A nanobody against a bacterial cupin domain protein

The starting design is a 122-residue nanobody that sits with all three binding loops against its target, a bacterial (S)-ureidoglycine aminohydrolase cupin domain-containing protein. Every structure and binding outcome here is computed, not measured.

Target sequence: MGAGLMEASRAGRPAELPSMPLPEEEILEGVPDARCLFTAESADEGASAGFWSCDVGRYEFYFGYDEFVYLVEGELTVTEGERTFEMRPGDTAHFPQGCTTIWHVTKKMTKYFVARAPYDEE

Starting binder: QVQLQESGGGLVQAGDSLRLSCTTSGSRIKVYRGGWFRQAPGEEREFGASIYWWGSAYYADSVKGRFTISRDNAKNTVYLQMNSLKAEDTAVYYCAAKVVIIGDTDDGEDYWGQGTQVTVSS

The two are predicted to dock like this:
Amino acid sequence: MGAGLMEASRAGRPAELPSMPLPEEEILEGVPDARCLFTAESADEGASAGFWSCDVGRYEFYFGYDEFVYLVEGELTVTEGERTFEMRPGDTAHFPQGCTTIWHVTKKMTKYFVARAPYDEE
Amino acid sequence: QVQLQESGGGLVQAGDSLRLSCTTSGSRIKVYRGGWFRQAPGEEREFGASIYWWGSAYYADSVKGRFTISRDNAKNTVYLQMNSLKAEDTAVYYCAAKVVIIGDTDDGEDYWGQGTQVTVSS
């Protein structure tokens, strides 16, 4: 099979992304109203890209994938263990497969992400 | 169109192991959440285990420590490893998946498999 066709969206981010609720067990404060639109996937399905958004709140998130992020809008902090990072629009981040984080969204946020499917963990 | 294909059920002795598989097929799909429910004769269908595409997994108390759910997102496949099986694990096991379509702004939809029988003899 050859490479897939180029994918592009003139609409950019839709006004409202599809609902993608977080598990109740991961919500610490608020009603995050998490949403996600996958916009593309590599031909071998090993990488996916899209937009994810979340309202004000706090939640746990385990990264079972490597995820690369560009923050489009909002304000938040991410804590891993005792380390806390602030993110603002224009910031980038990488969350390695296996990291466990706490997110505190202080202004509704939107990120563009690329997620890499899990690889051998051993 | 989205289809779920279950496999791996059967008849085993108490103490044995079985591995169930559920593969979701469809054009441009992602499995946001995959899981297994079970229904014993004369009982209501009950939650067994679920896993989100990012790797977080959740279990009913009755199977914790004995069952392990895992996923291969590149193959849209969810596995249930069932160890130390007991007679009370006898049931029809149903795969369930919440599936989203890449590029589609509609919310994801729930799909169910046809069920696979697991019978554990004493």

Numbering runs sequentially along each chain, not by an antibody scheme. In CDR1, Lys30 forms a salt bridge with target Glu41. In CDR2, Trp53 rests against target Phe38, Tyr65 and Ala115, and Trp54 against target Pro23 and Phe61. CDR3 runs beside the target strand carrying Phe38. All mutations are in the binder, each set made on the incumbent, the best design so far.

Tyr52Arg+Gly55Asp+Asp107Tyr replaces a ring lying on target Pro23, a glycine grazing target Tyr62 and a hydrogen bond to the backbone of target Ser19. Computationally, this design binds far less favorably than the incumbent. No reliable binding arrangement emerges, so contacts cannot explain the loss.

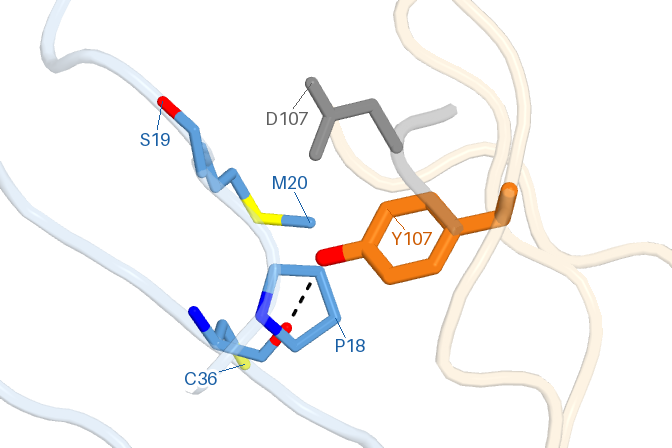
Asp107Tyr, with the old side chain gray, the new one orange and target Pro18, Ser19, Met20 and Cys36 blue. The close-ups each come from a single predicted structure, whose polar contacts are dashed; the text counts only contacts that most of the models share.

Arg28Gly+Tyr52Glu changes an arginine paired with target Glu7 and the ring on target Pro23. Predicted binding is flat, and the incumbent stays. The salt bridge disappears, while binder Glu52 still reaches the proline. Neither the bridge nor the ring appears essential, although new contacts by binder Tyr32 and Trp54 may compensate.

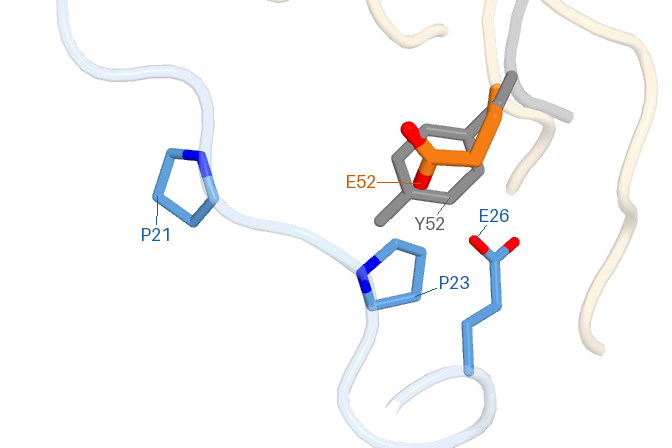
Tyr52Glu with target Pro21, Pro23 and Glu26.

Arg28Gly+Tyr52Asn+Trp53Phe alters the same two positions and the tryptophan on target Phe38, Tyr65 and Ala115. The combination leaves modelled binding about as it is and is not kept. Binder Phe53 retains those partners and adds target Ser48, suggesting that a smaller ring suffices. Binder Asn52 makes no lasting contact, while Trp54 finds target Trp52, Glu67 and Phe113.

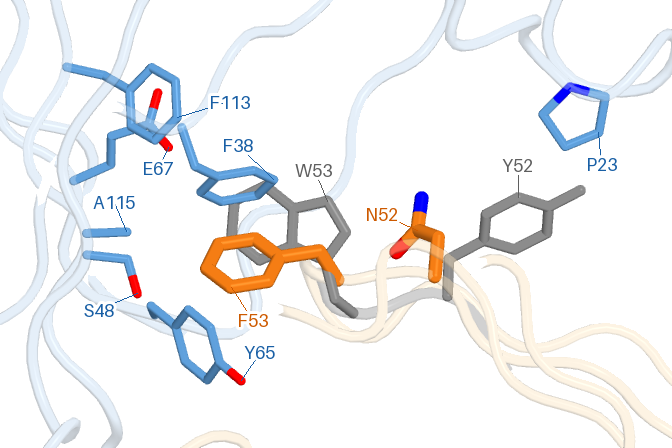
Trp53Phe and Tyr52Asn with target Pro23, Phe38, Ser48 and Tyr65.

In Tyr32Leu+Tyr52Leu+Tyr58Phe, the first tyrosine touches target Met20 and bonds to the Pro21 backbone, the second lies on target Pro23, and the third meets target Pro23, Glu25 and Glu26. The predicted consequence is that binding worsens. The replacements keep their packing but lose the hydrogen bonds to target Pro21 and Glu26, so the missing hydroxyls are a plausible cause.

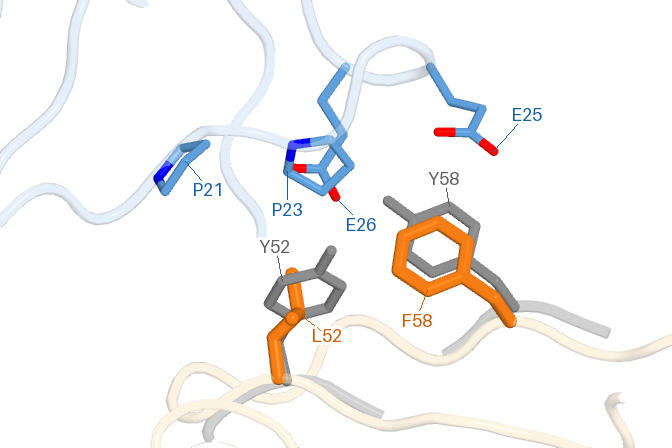
Tyr58Phe and Tyr52Leu with target Pro21, Pro23, Glu25 and Glu26.

Gly55Pro+Thr105Leu+Asp107Gly changes residues that respectively skim target Tyr62, lean on target Leu37 and bond to target Ser19. The modelled hold is neither firmer nor looser, and the incumbent remains. Binder Leu105 keeps the leucine contact, and Gly107 gives up the hydrogen bond, which therefore seems dispensable.

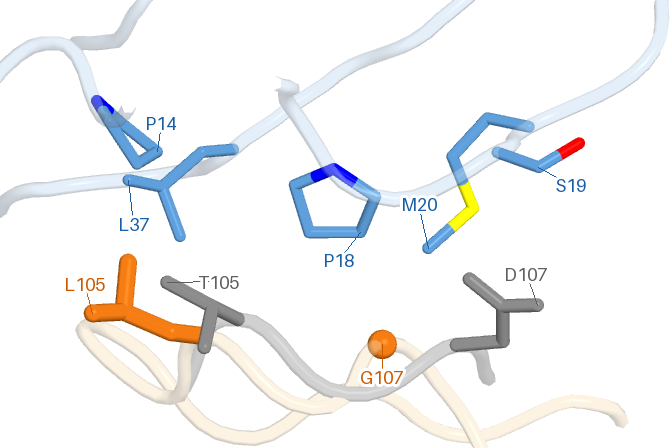
Thr105Leu and Asp107Gly with target Pro18, Ser19 and Leu37.

Tyr52Gly+Ile102Ser+Asp104Tyr replaces the ring on target Pro23, an isoleucine spanning target Phe38 to Glu41, and an aspartate brushing target Pro18 and Leu37. By computation, it compares very unfavorably with the incumbent. The binder cannot be placed with confidence, so blaming the loss of two packing side chains remains conjecture.

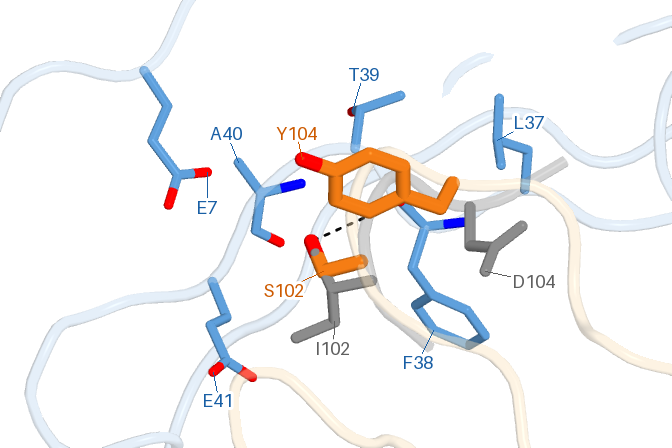
Ile102Ser and Asp104Tyr with target Leu37, Phe38, Thr39 and Glu41.

Arg33Tyr+Tyr58His changes an arginine without a stable partner and the tyrosine that lies on target Pro23 and Glu25 and bonds to Glu26. Predicted binding is up, and this design becomes the incumbent. Binder Tyr33 covers target Met20, His58 preserves the hydrogen bond, and Tyr32 gains target Cys36 and Phe38. An aromatic ring probably suits this nonpolar patch better than a charge, though the two mutations are not separated.

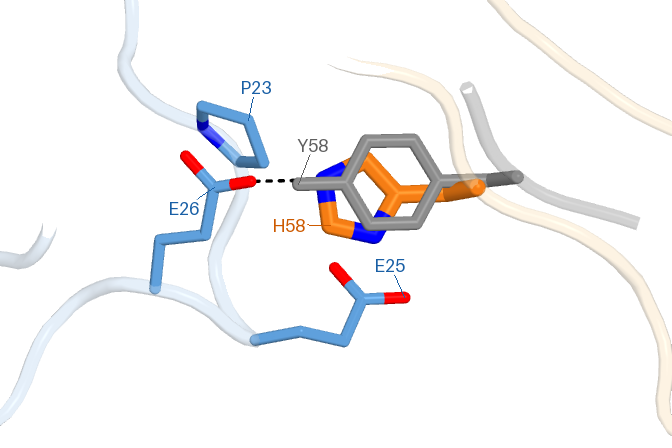
Tyr58His with target Pro23, Glu25 and Glu26.

Tyr52Trp+Gly103Phe enlarges a ring now touching target Met20 and Pro23, and a glycine whose backbone bonds to that of target Phe38. The pair weakens modelled binding. Binder Trp52 meets target Pro21 and Pro23, while Phe103 keeps the bond and adds target Glu7, Ser9 and Thr39. Binder Tyr32, however, loses target Cys36 and Phe38, so the added bulk may disturb the neighboring fit.

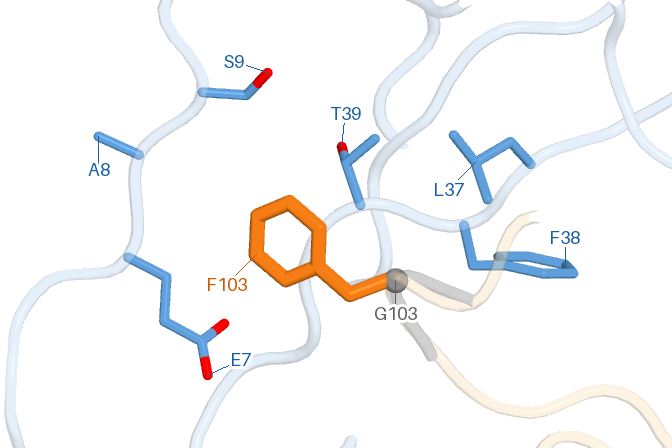
Gly103Phe with target Glu7, Ser9, Phe38 and Thr39.

Tyr52Asn+Ser56Arg+Asp104Tyr involves that same ring, a serine bonded to target Glu26, and the aspartate near target Pro18 and Leu37. Here predicted binding improves, and all three mutations are carried forward. Binder Arg56 lies along target Glu26 and Tyr62 and forms a salt bridge with target Glu60, while Tyr33 gains a bond to the target Pro21 backbone. Binder Asn52 and Tyr104 make only glancing contact, so a long cation among acids is the likeliest, though unproven, explanation.

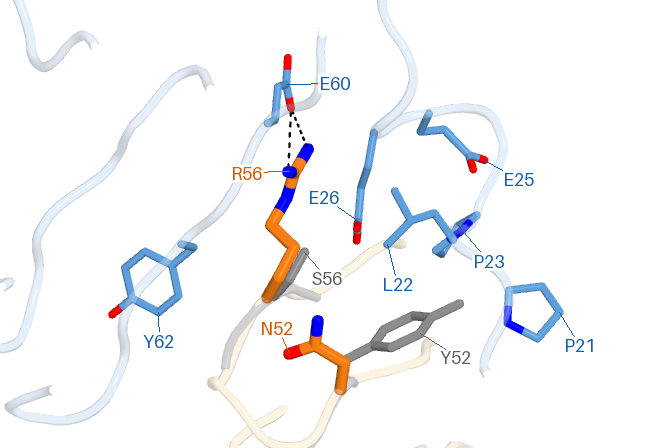
Ser56Arg and Tyr52Asn with target Pro23, Glu26, Glu60 and Tyr62.

Tyr33Asn+Arg56Lys+Gly103Ile replaces the ring at target Pro21 and Pro23, the arginine paired with target Glu60, and the glycine bonded to target Phe38. Judged against the incumbent, the computed hold is far looser. With no dependable structure to inspect, it remains unclear whether lysine alone could stand in for arginine.

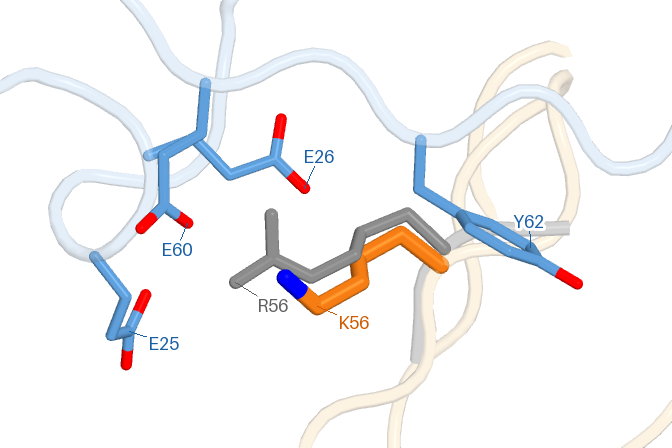
Arg56Lys with target Glu26, Glu60 and Tyr62.

Lys98Tyr+Asp106Glu+Asp110Val changes a lysine against target Met20, an aspartate grazing target Pro18 and another with no regular partner. Computationally, this design binds more favorably and becomes the incumbent. Binder Tyr98 bonds to the target Ser19 backbone, whereas Glu106 and Val110 add no contacts. Binder Tyr33 and Trp54 close on target Met20, and Tyr32 bonds to the target Cys36 backbone. Removing the lysine may let the rings gather around the methionine.

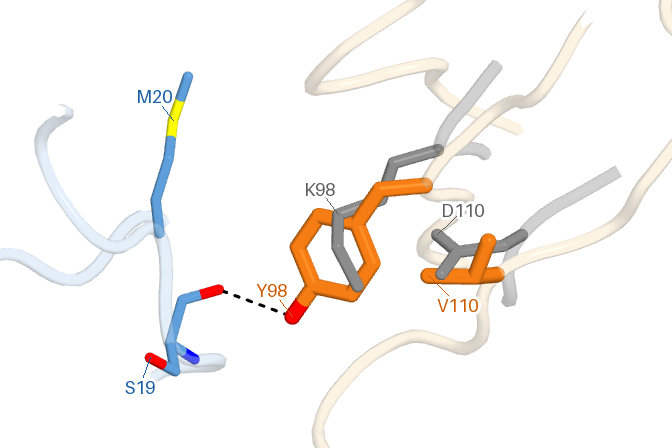
Lys98Tyr and Asp110Val with target Ser19 and Met20.

Asn52Met+Trp54Met+Tyr104Val alters two lightly engaged residues and a tryptophan that nestles among target Met20, Phe38, Trp52, Phe61 and Phe113 and bonds to target Glu67. Predicted binding is sharply down. Binder Met52 reaches target Pro23, but Met54 retains only target Phe61 and a backbone bond to target Gly64. A flexible thioether probably cannot replace the indole's broad face and hydrogen bond donor in this aromatic pocket.

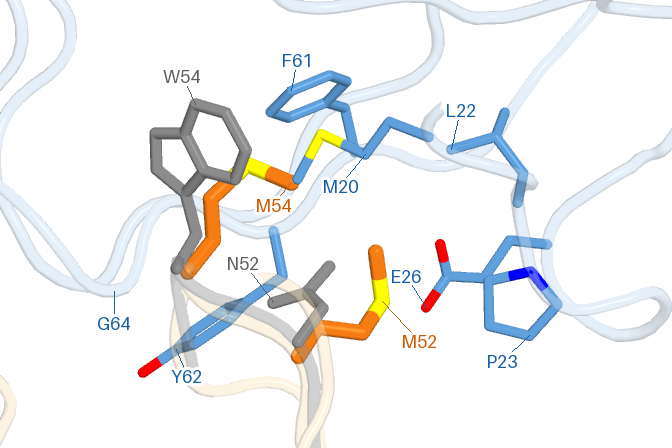
Trp54Met and Asn52Met with target Met20, Pro23, Phe61 and Gly64.

Asn52Glu+His58Tyr+Ile102Leu changes an asparagine skimming target Met20 and Glu26, the histidine bonded to that glutamate, and the isoleucine on target Phe38, Thr39 and Glu41. Together they greatly weaken modelled binding. Binder Tyr58 keeps the histidine's partners, Leu102 trades target Glu41 for Ala40, and Trp54 loses target Trp52 and Glu67. Binder Glu52 lies close to target Glu26, suggesting repulsion. Glutamate is tolerated here in Arg28Gly+Tyr52Glu, however, so any penalty would depend on its surroundings.

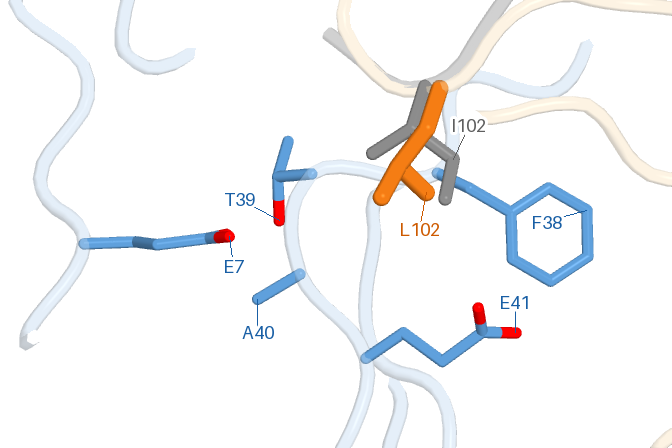
Ile102Leu with target Phe38, Thr39, Ala40 and Glu41.

Tyr33Leu+Arg56Tyr replaces the ring engaging target Met20, Pro21 and Pro23, and the arginine bridging to target Glu60. The computed result is that binding worsens. Binder Leu33 scarcely reaches target Pro23, and Tyr32 loses target Cys36 and Phe38. Binder Tyr56 still packs but offers the glutamate only a neutral hydrogen bond. Either change could account for the decline.

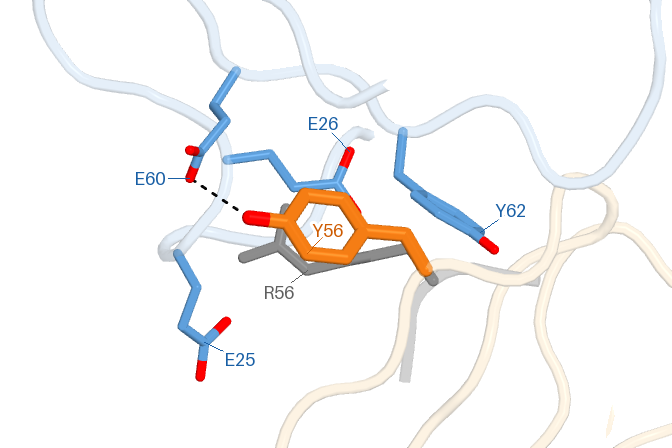
Arg56Tyr with target Glu26, Glu60 and Tyr62.

Tyr33Thr+Gly34Ala+Arg56Ser changes the same ring and arginine, along with a glycine that has no consistent contact. Against the incumbent, the predicted hold is looser. Binder Thr33 and Ala34 find no steady partner, and Ser56 bonds to target Glu26 alone. The side chains at binder positions 33 and 56 seem too short to supply the lost packing and salt bridge.

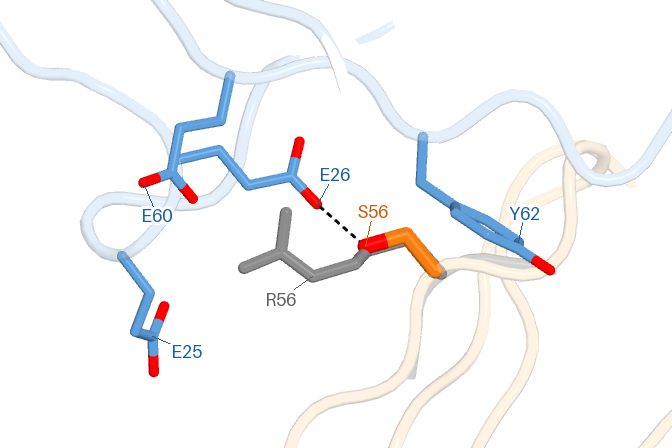
Arg56Ser with target Glu26, Glu60 and Tyr62.

Tyr33Arg+His58Ala+Gly103Ser alters that ring again, the histidine at target Pro23, Glu25 and Glu26, and the glycine bonded to target Phe38. In the model, it binds much less favorably than the incumbent. Binder Arg33 keeps only target Pro23, and Ala58 merely brushes target Glu25. These losses probably outweigh the extra bond from binder Ser103 to the target Thr39 backbone.

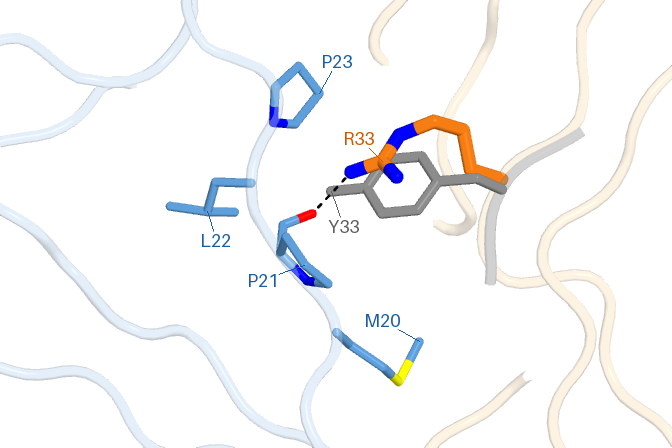
Tyr33Arg with target Met20, Pro21 and Pro23.

Arg28His+Tyr32Phe+Gly103Arg changes the arginine paired with target Glu7, the tyrosine that contacts target Met20 and Phe38 and bonds to Cys36, and the same glycine. Predicted binding is level, so the incumbent stays. Binder Phe32 keeps the packing without the hydrogen bond, suggesting that the ring matters more. Binder His28 lets go of target Glu7, but Arg103 takes over the salt bridge, perhaps compensating, and retains its backbone bond.

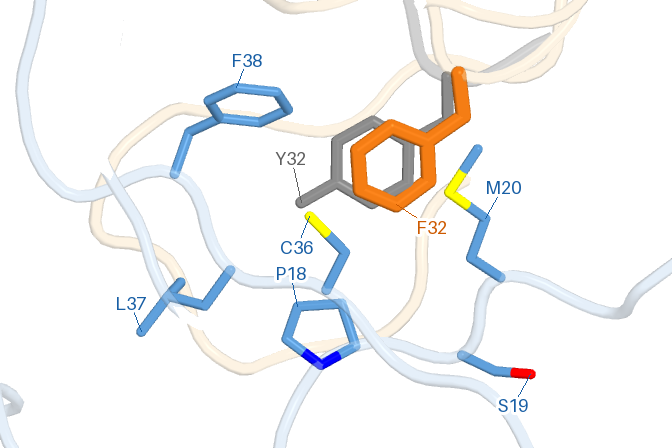
Tyr32Phe with target Met20, Cys36 and Phe38.

The best design overall carries Arg33Tyr+Tyr52Asn+Ser56Arg+Tyr58His+Lys98Tyr+Asp104Tyr+Asp106Glu+Asp110Val. It is predicted to bind far better than the starting design, with a confidently modelled interface.

Final binder: QVQLQESGGGLVQAGDSLRLSCTTSGSRIKVYYGGWFRQAPGEEREFGASINWWGRAHYADSVKGRFTISRDNAKNTVYLQMNSLKAEDTAVYYCAAYVVIIGYTEDGEVYWGQGTQVTVSS

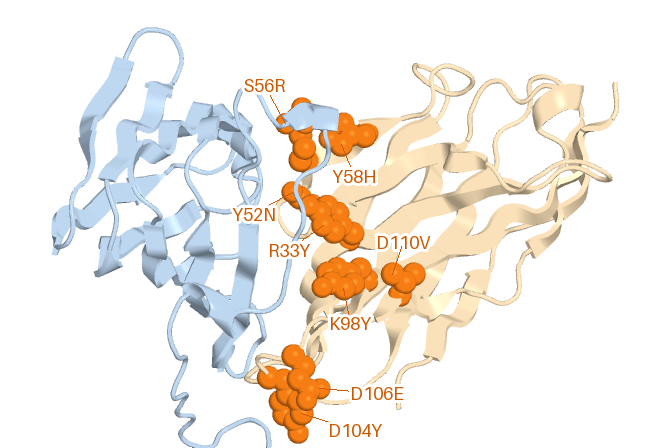
The whole final complex, with the target pale blue, the binder pale orange and side chains that differ from the start as orange spheres.

Against this target, the predictions favor an aromatic core: binder Trp54 in the pocket lined by target Trp52, Phe61 and Phe113, binder Tyr33 over target Met20 and Pro23, and rings at binder positions 32 and 53 against target Phe38. Around it they favor binder Arg56 and His58 facing target Glu60 and Glu26, binder Tyr98 bonded to target Ser19, and binder Ile102 along the target's Phe38 strand, with the backbone bond from position 103 intact. Binder positions 28, 105 and 107 appear more forgiving.

The predictions disfavor designs that remove the ring at binder position 33 or 54, replace Arg56 or Ile102, or strip the hydrogen bonding group from position 58. At binder position 52, a small neutral residue such as asparagine looks safer than added bulk or charge. Because the mutations come in groups, each of these preferences is an inference.